Student: The target is the HIRAN domain-containing protein from Microbacteriaceae.
Target sequence: MTTWLTEEFIAGVQHEPLAVTFGEHDLILRRSDARRNGTPGYGAELEVVEGDVVLGYITPYSEHEHGAVRADQFTVALPVLHRTLDGALGEIL
Starting binder sequence: MSRVYKIPFRFYDEDSGEWYDVDLIIEEDENGDVRHRLELDDPSEATENIARKIRELIDEYFREFGSLELELYVEFIRRKLSEQ
No measured binding data stand behind what follows; every structure and every effect is computed. The starting binder is our first reference. Round one combines L24M, on the binder's strand 2, with V34L, on strand 3. Should the pair be considered a gain-of-binding variant?

Tutor: No, binding is predicted to be neutral. Met24, like Leu24, only grazes the target's Leu78. Leu34 keeps what Val34 has: backbone pairing with the target's Leu81 and packing against it. Both mutations swap one nonpolar side chain for another, which probably explains the small effect. The reference stays as it is.

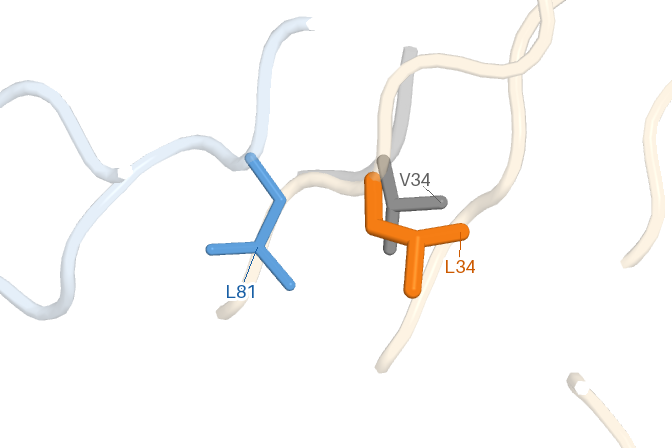
Close-up of V34L beside the target's Leu81, with the old side chain gray, the new one orange and target residues blue. Here and below, any dashes link polar atoms that lie close in one sampled model; some don't hold up in repeat predictions, and the text doesn't count them.

Student: Round two pairs H36Q, on strand 3, with E48K, on helix 1. I'm deciding whether to order this variant. Does it bind better or worse than the reference?

Tutor: Better; binding is predicted to improve, and both mutations enter the reference. Gln36 still hydrogen-bonds to the backbone of the target's Pro79 and packs on Leu78, though it gives up His36's contact with Leu81. Lys48 rests on the target's Thr75, as Glu48 does. Elsewhere, the binder's Arg55 gains a hydrogen bond to the backbone of Phe74. The target has many more acidic than basic residues, so trading Glu for Lys may help, but the two mutations aren't separated.

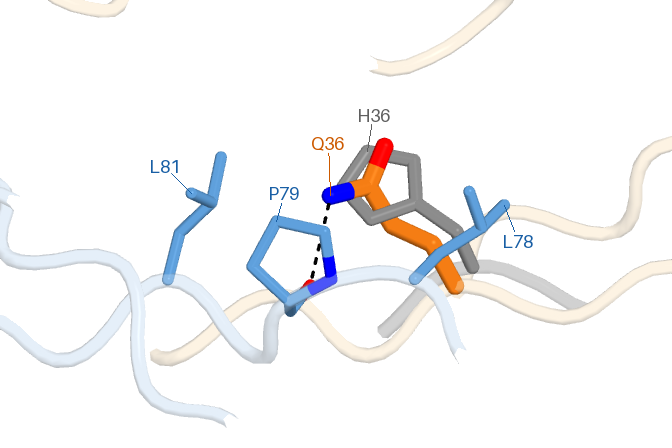
Close-up of H36Q with the target's Leu78, Pro79 and Leu81.

Student: Round three changes two helix 1 positions, A51V and I54V. I need a binder at least as good as the reference. Does this clear the bar?

Tutor: Yes, and it is predicted to surpass it, so both valines are carried forward. Ala51 touches only the target's Val76, while Val51 also reaches Ala77 and Leu78. Val54 keeps Ile54's packing on Leu78. Arg55 shifts its packing from Pro79 to Phe74. The likely benefit is the larger nonpolar side chain at 51, though I54V comes with it.

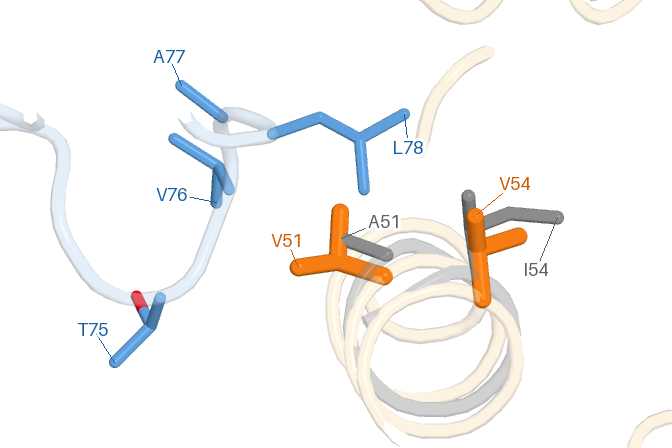
Close-up of A51V and I54V facing the target's Thr75, Val76, Ala77 and Leu78.

Student: Round four is R55D with F62K, both on helix 1. Can I order it without worrying about losing binding?

Tutor: No, binding likely drops, and by a lot. In the reference, Arg55 hydrogen-bonds to the backbone of the target's Phe74 and Ala77 and packs on Phe74. Asp55 loses all of that and forms a salt bridge with the target's Arg36 instead. Phe62 packs on the target's Tyr61, Glu65 and Leu81; Lys62 keeps only Tyr61. Val51 also loses Leu78. One new salt bridge apparently doesn't repay these losses. The reference is unchanged.

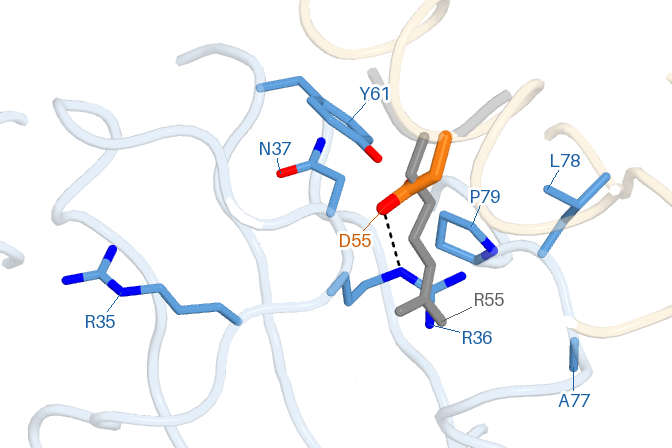
Close-up of R55D with nearby target residues, including Arg36, Ala77 and Pro79.

Student: Round five puts V34N and R37E on strand 3. Is this a gain-of-binding variant?

Tutor: No, the prediction is neutral, so the reference stands. Asn34 keeps the backbone pairing with the target's Leu81 and still packs on it. Arg37 has only a marginal contact with Leu78, and Glu37 has no steady one, so there is little to lose there. Gln36 picks up packing on Leu81. Position 34 seems to tolerate a polar side chain of modest size.

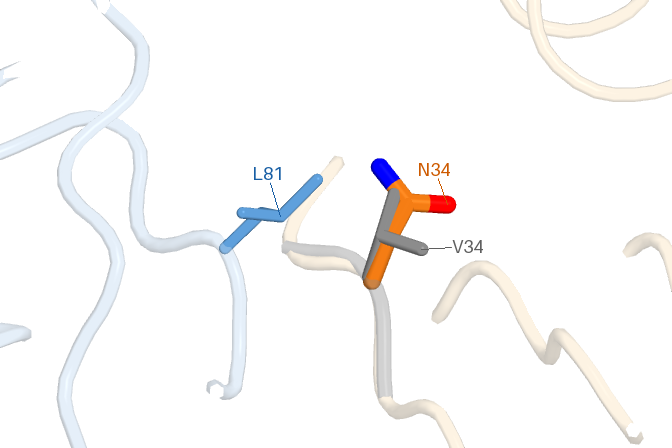
Close-up of V34N beside the target's Leu81.

Student: Round six tries V34F, on strand 3, with I58V, on helix 1. Would you expect it to bind better or worse than the reference?

Tutor: Worse; the predicted drop is large, and neither mutation is kept. Phe34 shows the same contacts with Leu81 as Val34. Ile58 packs on the target's Tyr61 and Pro79, but the shorter Val58 holds only Tyr61. Gln36 also loses its hydrogen bond to the Pro79 backbone, while Arg55 gains packing on Pro79. The smaller side chain at 58 may be part of the cost; Phe34's share can't be told apart.

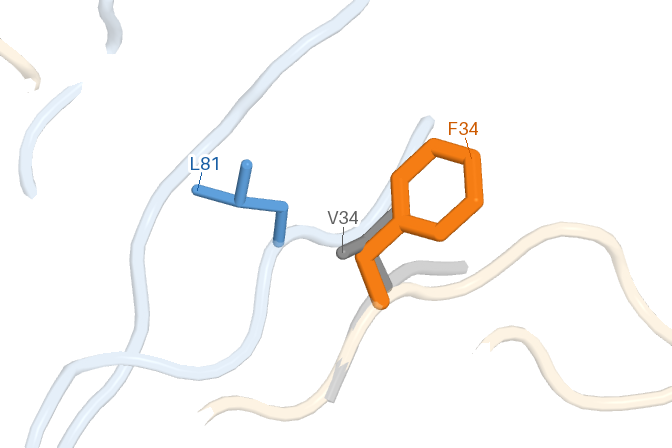
Close-up of V34F beside the target's Leu81.

Student: Round seven has V34A, on strand 3, and D59S, on helix 1. Does it at least match the reference?

Tutor: Yes, and it is predicted to do better, so Ala34 and Ser59 join the reference. Ala34 keeps both the backbone pairing and the packing on Leu81. Asp59 makes only slight contact with the target's Arg35 and Tyr61, and Ser59 keeps a trace of the Tyr61 contact. The visible gain is the binder's Tyr73, on helix 2, which now packs on Leu81. Perhaps the smaller residue at 34 makes room for it, but the pair isn't separated.

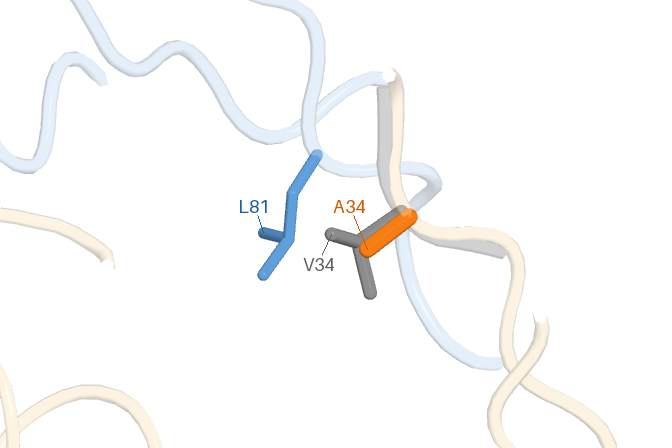
Close-up of V34A beside the target's Leu81.

Student: Round eight is A34E, on strand 3, with T47Y, on helix 1. Is it safe to order without losing binding?

Tutor: No, a steep loss is predicted, and the reference stays. Glu34 retains the contacts with Leu81 but sits near the target's Glu65, and two like charges probably repel. Tyr47 still packs on Val76, as Thr47 does. Other contacts go: Asp33's hydrogen bond to the Arg83 backbone, Val51's packing on Ala77 and Tyr73's on Leu81.

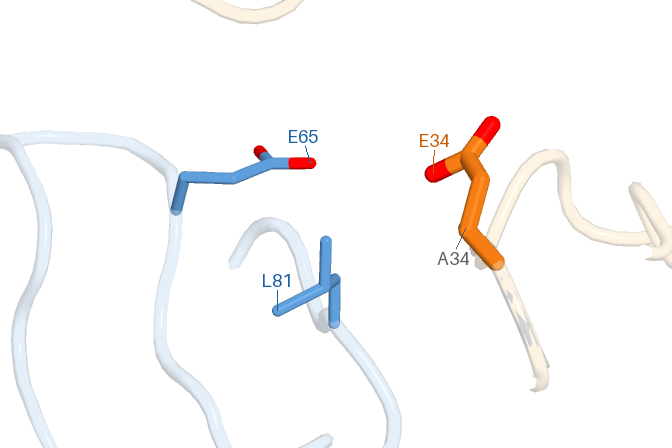
Close-up of A34E with the target's Glu65 and Leu81.

Student: Round nine joins Q36F, on strand 3, and F62E, on helix 1. Does this one count as gaining binding?

Tutor: No, it is predicted to lose binding heavily, so it is dropped. The model doesn't settle on a reliable placement for this variant, so its new contacts can't be read. What is at stake is clear from the reference: Gln36 packs on the target's Leu78 and Leu81 and hydrogen-bonds to the Pro79 backbone, while Phe62 packs on Tyr61, Glu65 and Leu81. A negative Glu62 near the target's Glu65 would probably be unfavorable.

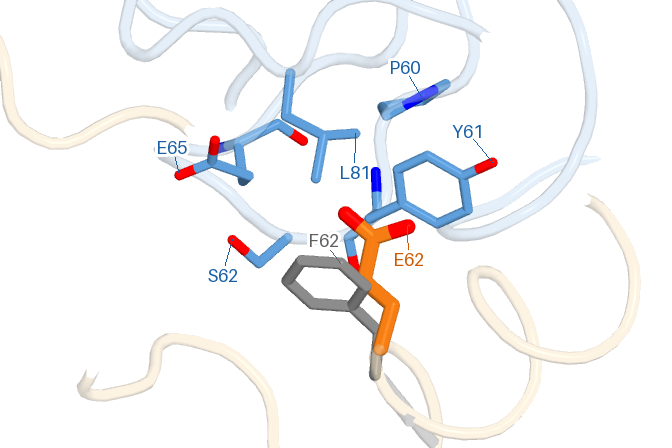
Close-up of F62E, laid onto the earlier design's pose, with target residues including Tyr61, Glu65 and Leu81.

Student: Round ten is V54I with S59P, both on helix 1. If I order it, should I expect better or worse binding than the reference?

Tutor: Worse; binding is predicted to drop, though not drastically, and the reference holds. The contacts don't explain it. Ile54 packs on Leu78 just as Val54 does, Pro59 packs on Tyr61 more firmly than Ser59, and the binder's Gly32 even gains a backbone hydrogen bond to the target's Arg83. Proline often disrupts helices, so the cost may lie within the binder itself.

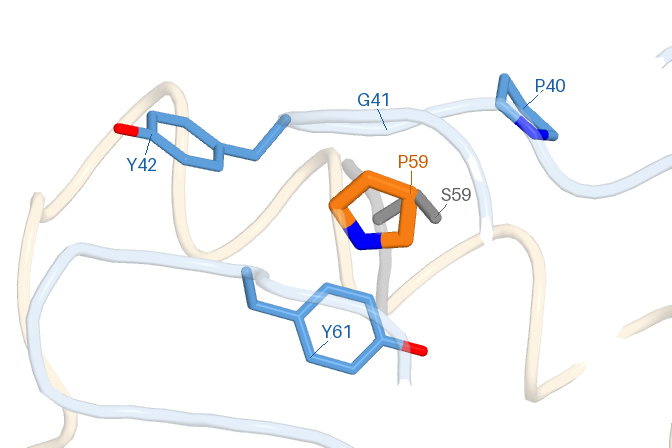
Close-up of S59P with target residues including Tyr42 and Tyr61.

Student: Round eleven takes R35T, on strand 3, and K48Q, on helix 1. Does it clear the bar set by the reference?

Tutor: No, it is predicted to fall short, so Arg35 and Lys48 remain. Arg35 packs on the target's Val80 and forms a salt bridge with Glu91. Thr35 keeps the packing but, being uncharged, can't form the salt bridge, a likely cost. Gln48 stays on Thr75, and Tyr73 loses Leu81.

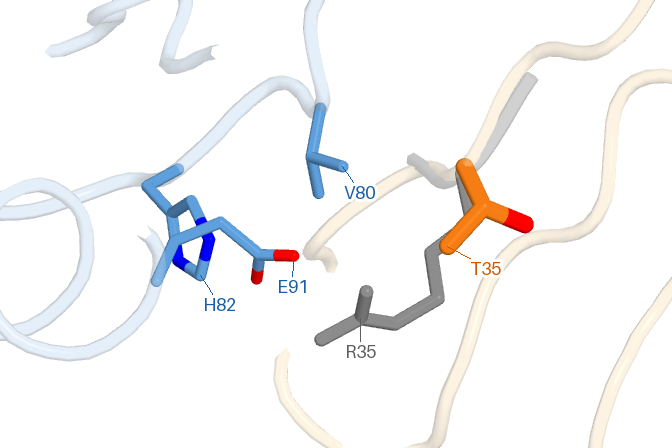
Close-up of R35T with the target's Val80, His82 and Glu91.

Student: Round twelve places D33L and R35N on strand 3. Can I order that without risking binding?

Tutor: No, binding is expected to fall sharply, and the reference is kept. Asp33 hydrogen-bonds to the target's His82 and to the backbone of Arg83. Leu33 still packs on His82, but its nonpolar side chain can't replace those hydrogen bonds. Asn35 loses the Glu91 salt bridge and most of the Val80 contact. Tyr73 comes off Leu81 too.

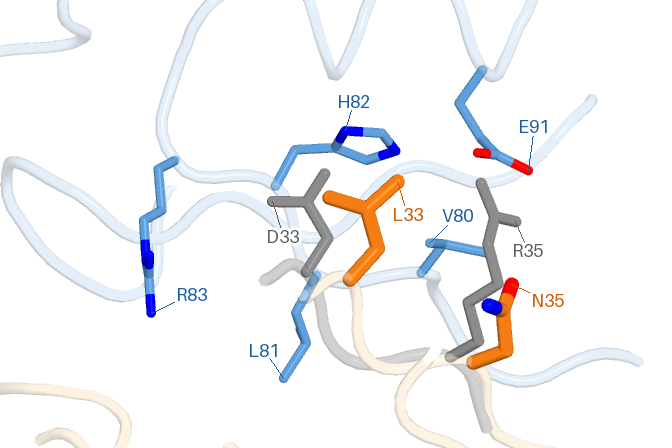
Close-up of D33L and R35N with target residues including Val80, His82, Arg83 and Glu91.

Student: Round thirteen combines Q36L, on strand 3, with R55K, on helix 1. Is it a gain-of-binding variant?

Tutor: No, the prediction is a large loss, and neither mutation is adopted. Leu36 keeps Leu78 but loses Leu81 and the hydrogen bond to the Pro79 backbone, which a nonpolar side chain can't make. Lys55 keeps its positive charge and the bond to the Phe74 backbone, yet loses the one to Ala77 and packs on Pro79 instead of Phe74. Asp33's bond to the Arg83 backbone and Tyr73's packing on Leu81 vanish as well.

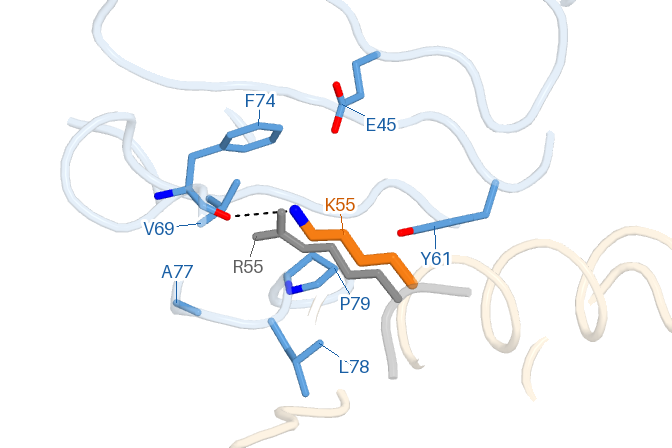
Close-up of R55K with target residues including Phe74, Ala77 and Pro79.

Student: Round fourteen is L38A, on strand 3, with L68Y, in a loop. Better or worse than the reference?

Tutor: Worse, with a large predicted drop, so both leucines stay. Leu38 packs on the target's Leu78, and Ala38 hardly reaches it. Tyr68 keeps Leu68's contact with Glu65 and adds Leu81. The smaller nonpolar side chain at 38 is the likelier problem, since 68 loses no contact, but that remains an inference.

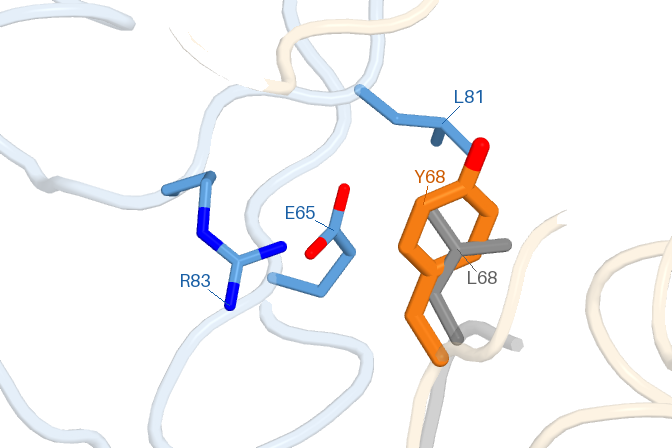
Close-up of L68Y with the target's Glu65, Leu81 and Arg83.

Student: Round fifteen has R35H, on strand 3, and L68I, in the loop. Is it at least as good as the reference?

Tutor: No, it is predicted to fall short, by a moderate margin, and the reference stands. His35 still packs on Val80 but loses the salt bridge with Glu91, probably because histidine is a weaker carrier of positive charge than arginine. Ile68 packs on Glu65 just as Leu68 does.

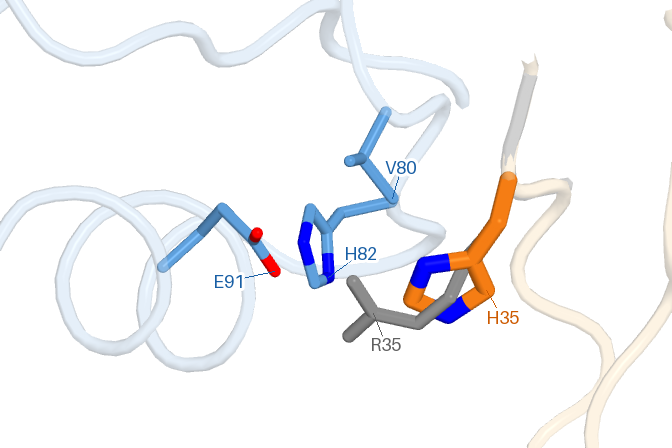
Close-up of R35H with the target's Val80, His82 and Glu91.

Student: Round sixteen is I58T with F62L, both on helix 1. Should binding hold if I order it?

Tutor: No, it likely drops a long way, and the reference is unchanged. Thr58 keeps Tyr61 and gains Leu81 but loses Pro79. Leu62 keeps Tyr61 and Glu65 but loses Leu81. The binder gains backbone hydrogen bonds from Gly66 to the target's Ser62 and from Leu68 to Glu65, while Gln36's bond to the Pro79 backbone and Tyr73's packing disappear. The new bonds don't seem to offset the reduced nonpolar contact.

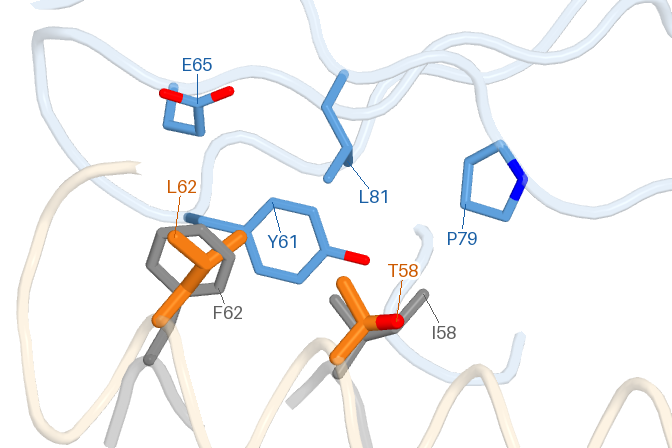
Close-up of F62L and I58T with the target's Tyr61, Glu65, Pro79 and Leu81.

Student: Round seventeen brings F62Y, on helix 1, and L68M, in the loop. Does it gain binding?

Tutor: No, a large loss is predicted, so Phe62 and Leu68 stay. Tyr62 is still aromatic and still packs on Tyr61 and Glu65, but it loses Leu81, as does Tyr73. Met68 keeps Glu65. The added polar hydroxyl may suit this nonpolar contact poorly.

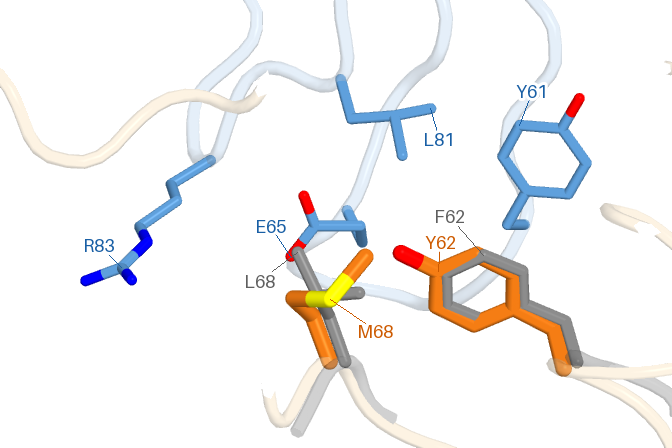
Close-up of F62Y and L68M with the target's Tyr61, Glu65, Leu81 and Arg83.

Student: Round eighteen pairs R35S, on strand 3, with F62L, on helix 1. Does it bind better or worse than the reference?

Tutor: Worse, and again the predicted drop is large. Ser35 loses the Glu91 salt bridge and nearly all contact with Val80. Leu62 keeps only Tyr61, losing Glu65 and Leu81, and Tyr73 lets go of Leu81. Two smaller side chains plausibly leave less contact, but their shares can't be divided.

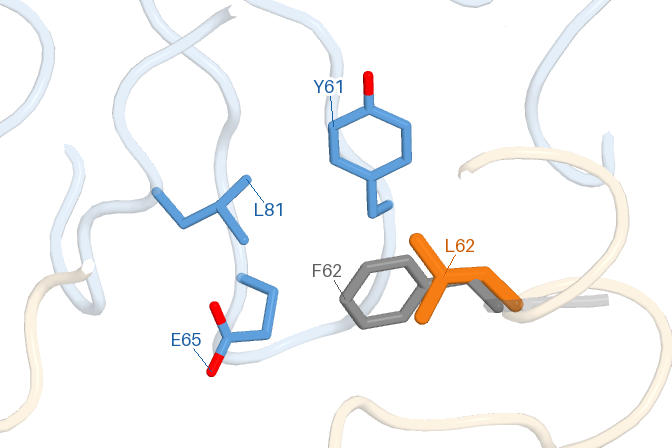
Close-up of F62L with the target's Tyr61, Glu65 and Leu81.

Student: So which design is the overall best?

Tutor: The reference from round seven, carrying H36Q, E48K, A51V, I54V, V34A and D59S. It is predicted to bind far better than the starting binder.
Final binder sequence: MSRVYKIPFRFYDEDSGEWYDVDLIIEEDENGDARQRLELDDPSEATKNIVRKVRELISEYFREFGSLELELYVEFIRRKLSEQ

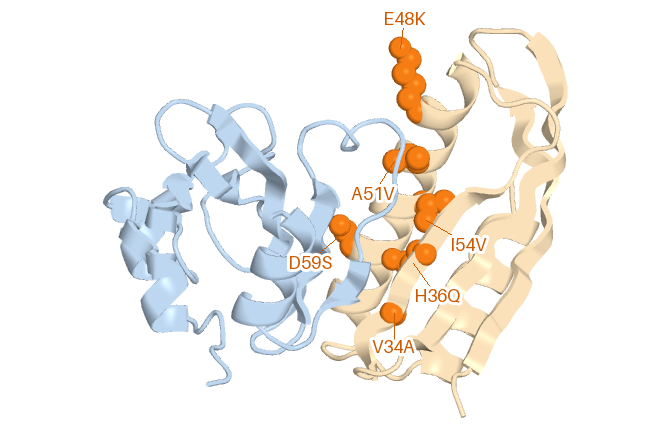
The whole final complex, with the target pale blue, the binder pale orange and the side chains that differ from the start as orange spheres.

Student: What does this target want from a binder?

Tutor: The predictions favor a strand and a helix gripping the target's 74–82 stretch, with the helix also covering Tyr61 and Glu65. Every round changes two positions, so each lesson is provisional.

On the strand, they favor Asp33 for hydrogen bonds, a long positive Arg35 for Glu91, Gln36 for the Pro79 backbone and a full-sized Leu38 against Leu78. All four replacements of Arg35 come with losses. Position 34 accepts Leu or Asn without change, and its best result comes with Ala; Phe and Glu appear only in poor pairs.

On the helix, they favor Phe62 most consistently: Lys, Glu, Tyr and Leu all accompany large drops. Arg55 looks hard to replace, even with Lys, and Ile58 fares badly when shortened to Val or made polar as Thr. Val51, Val54 and Lys48 belong to improved designs, though none is tested alone.

What to avoid, on these predictions, is negative charge near Glu65, nonpolar side chains where Asp33 and Gln36 hydrogen-bond, and probably proline at 59. New contacts alone are no guarantee: several variants gain some and are still predicted to bind worse.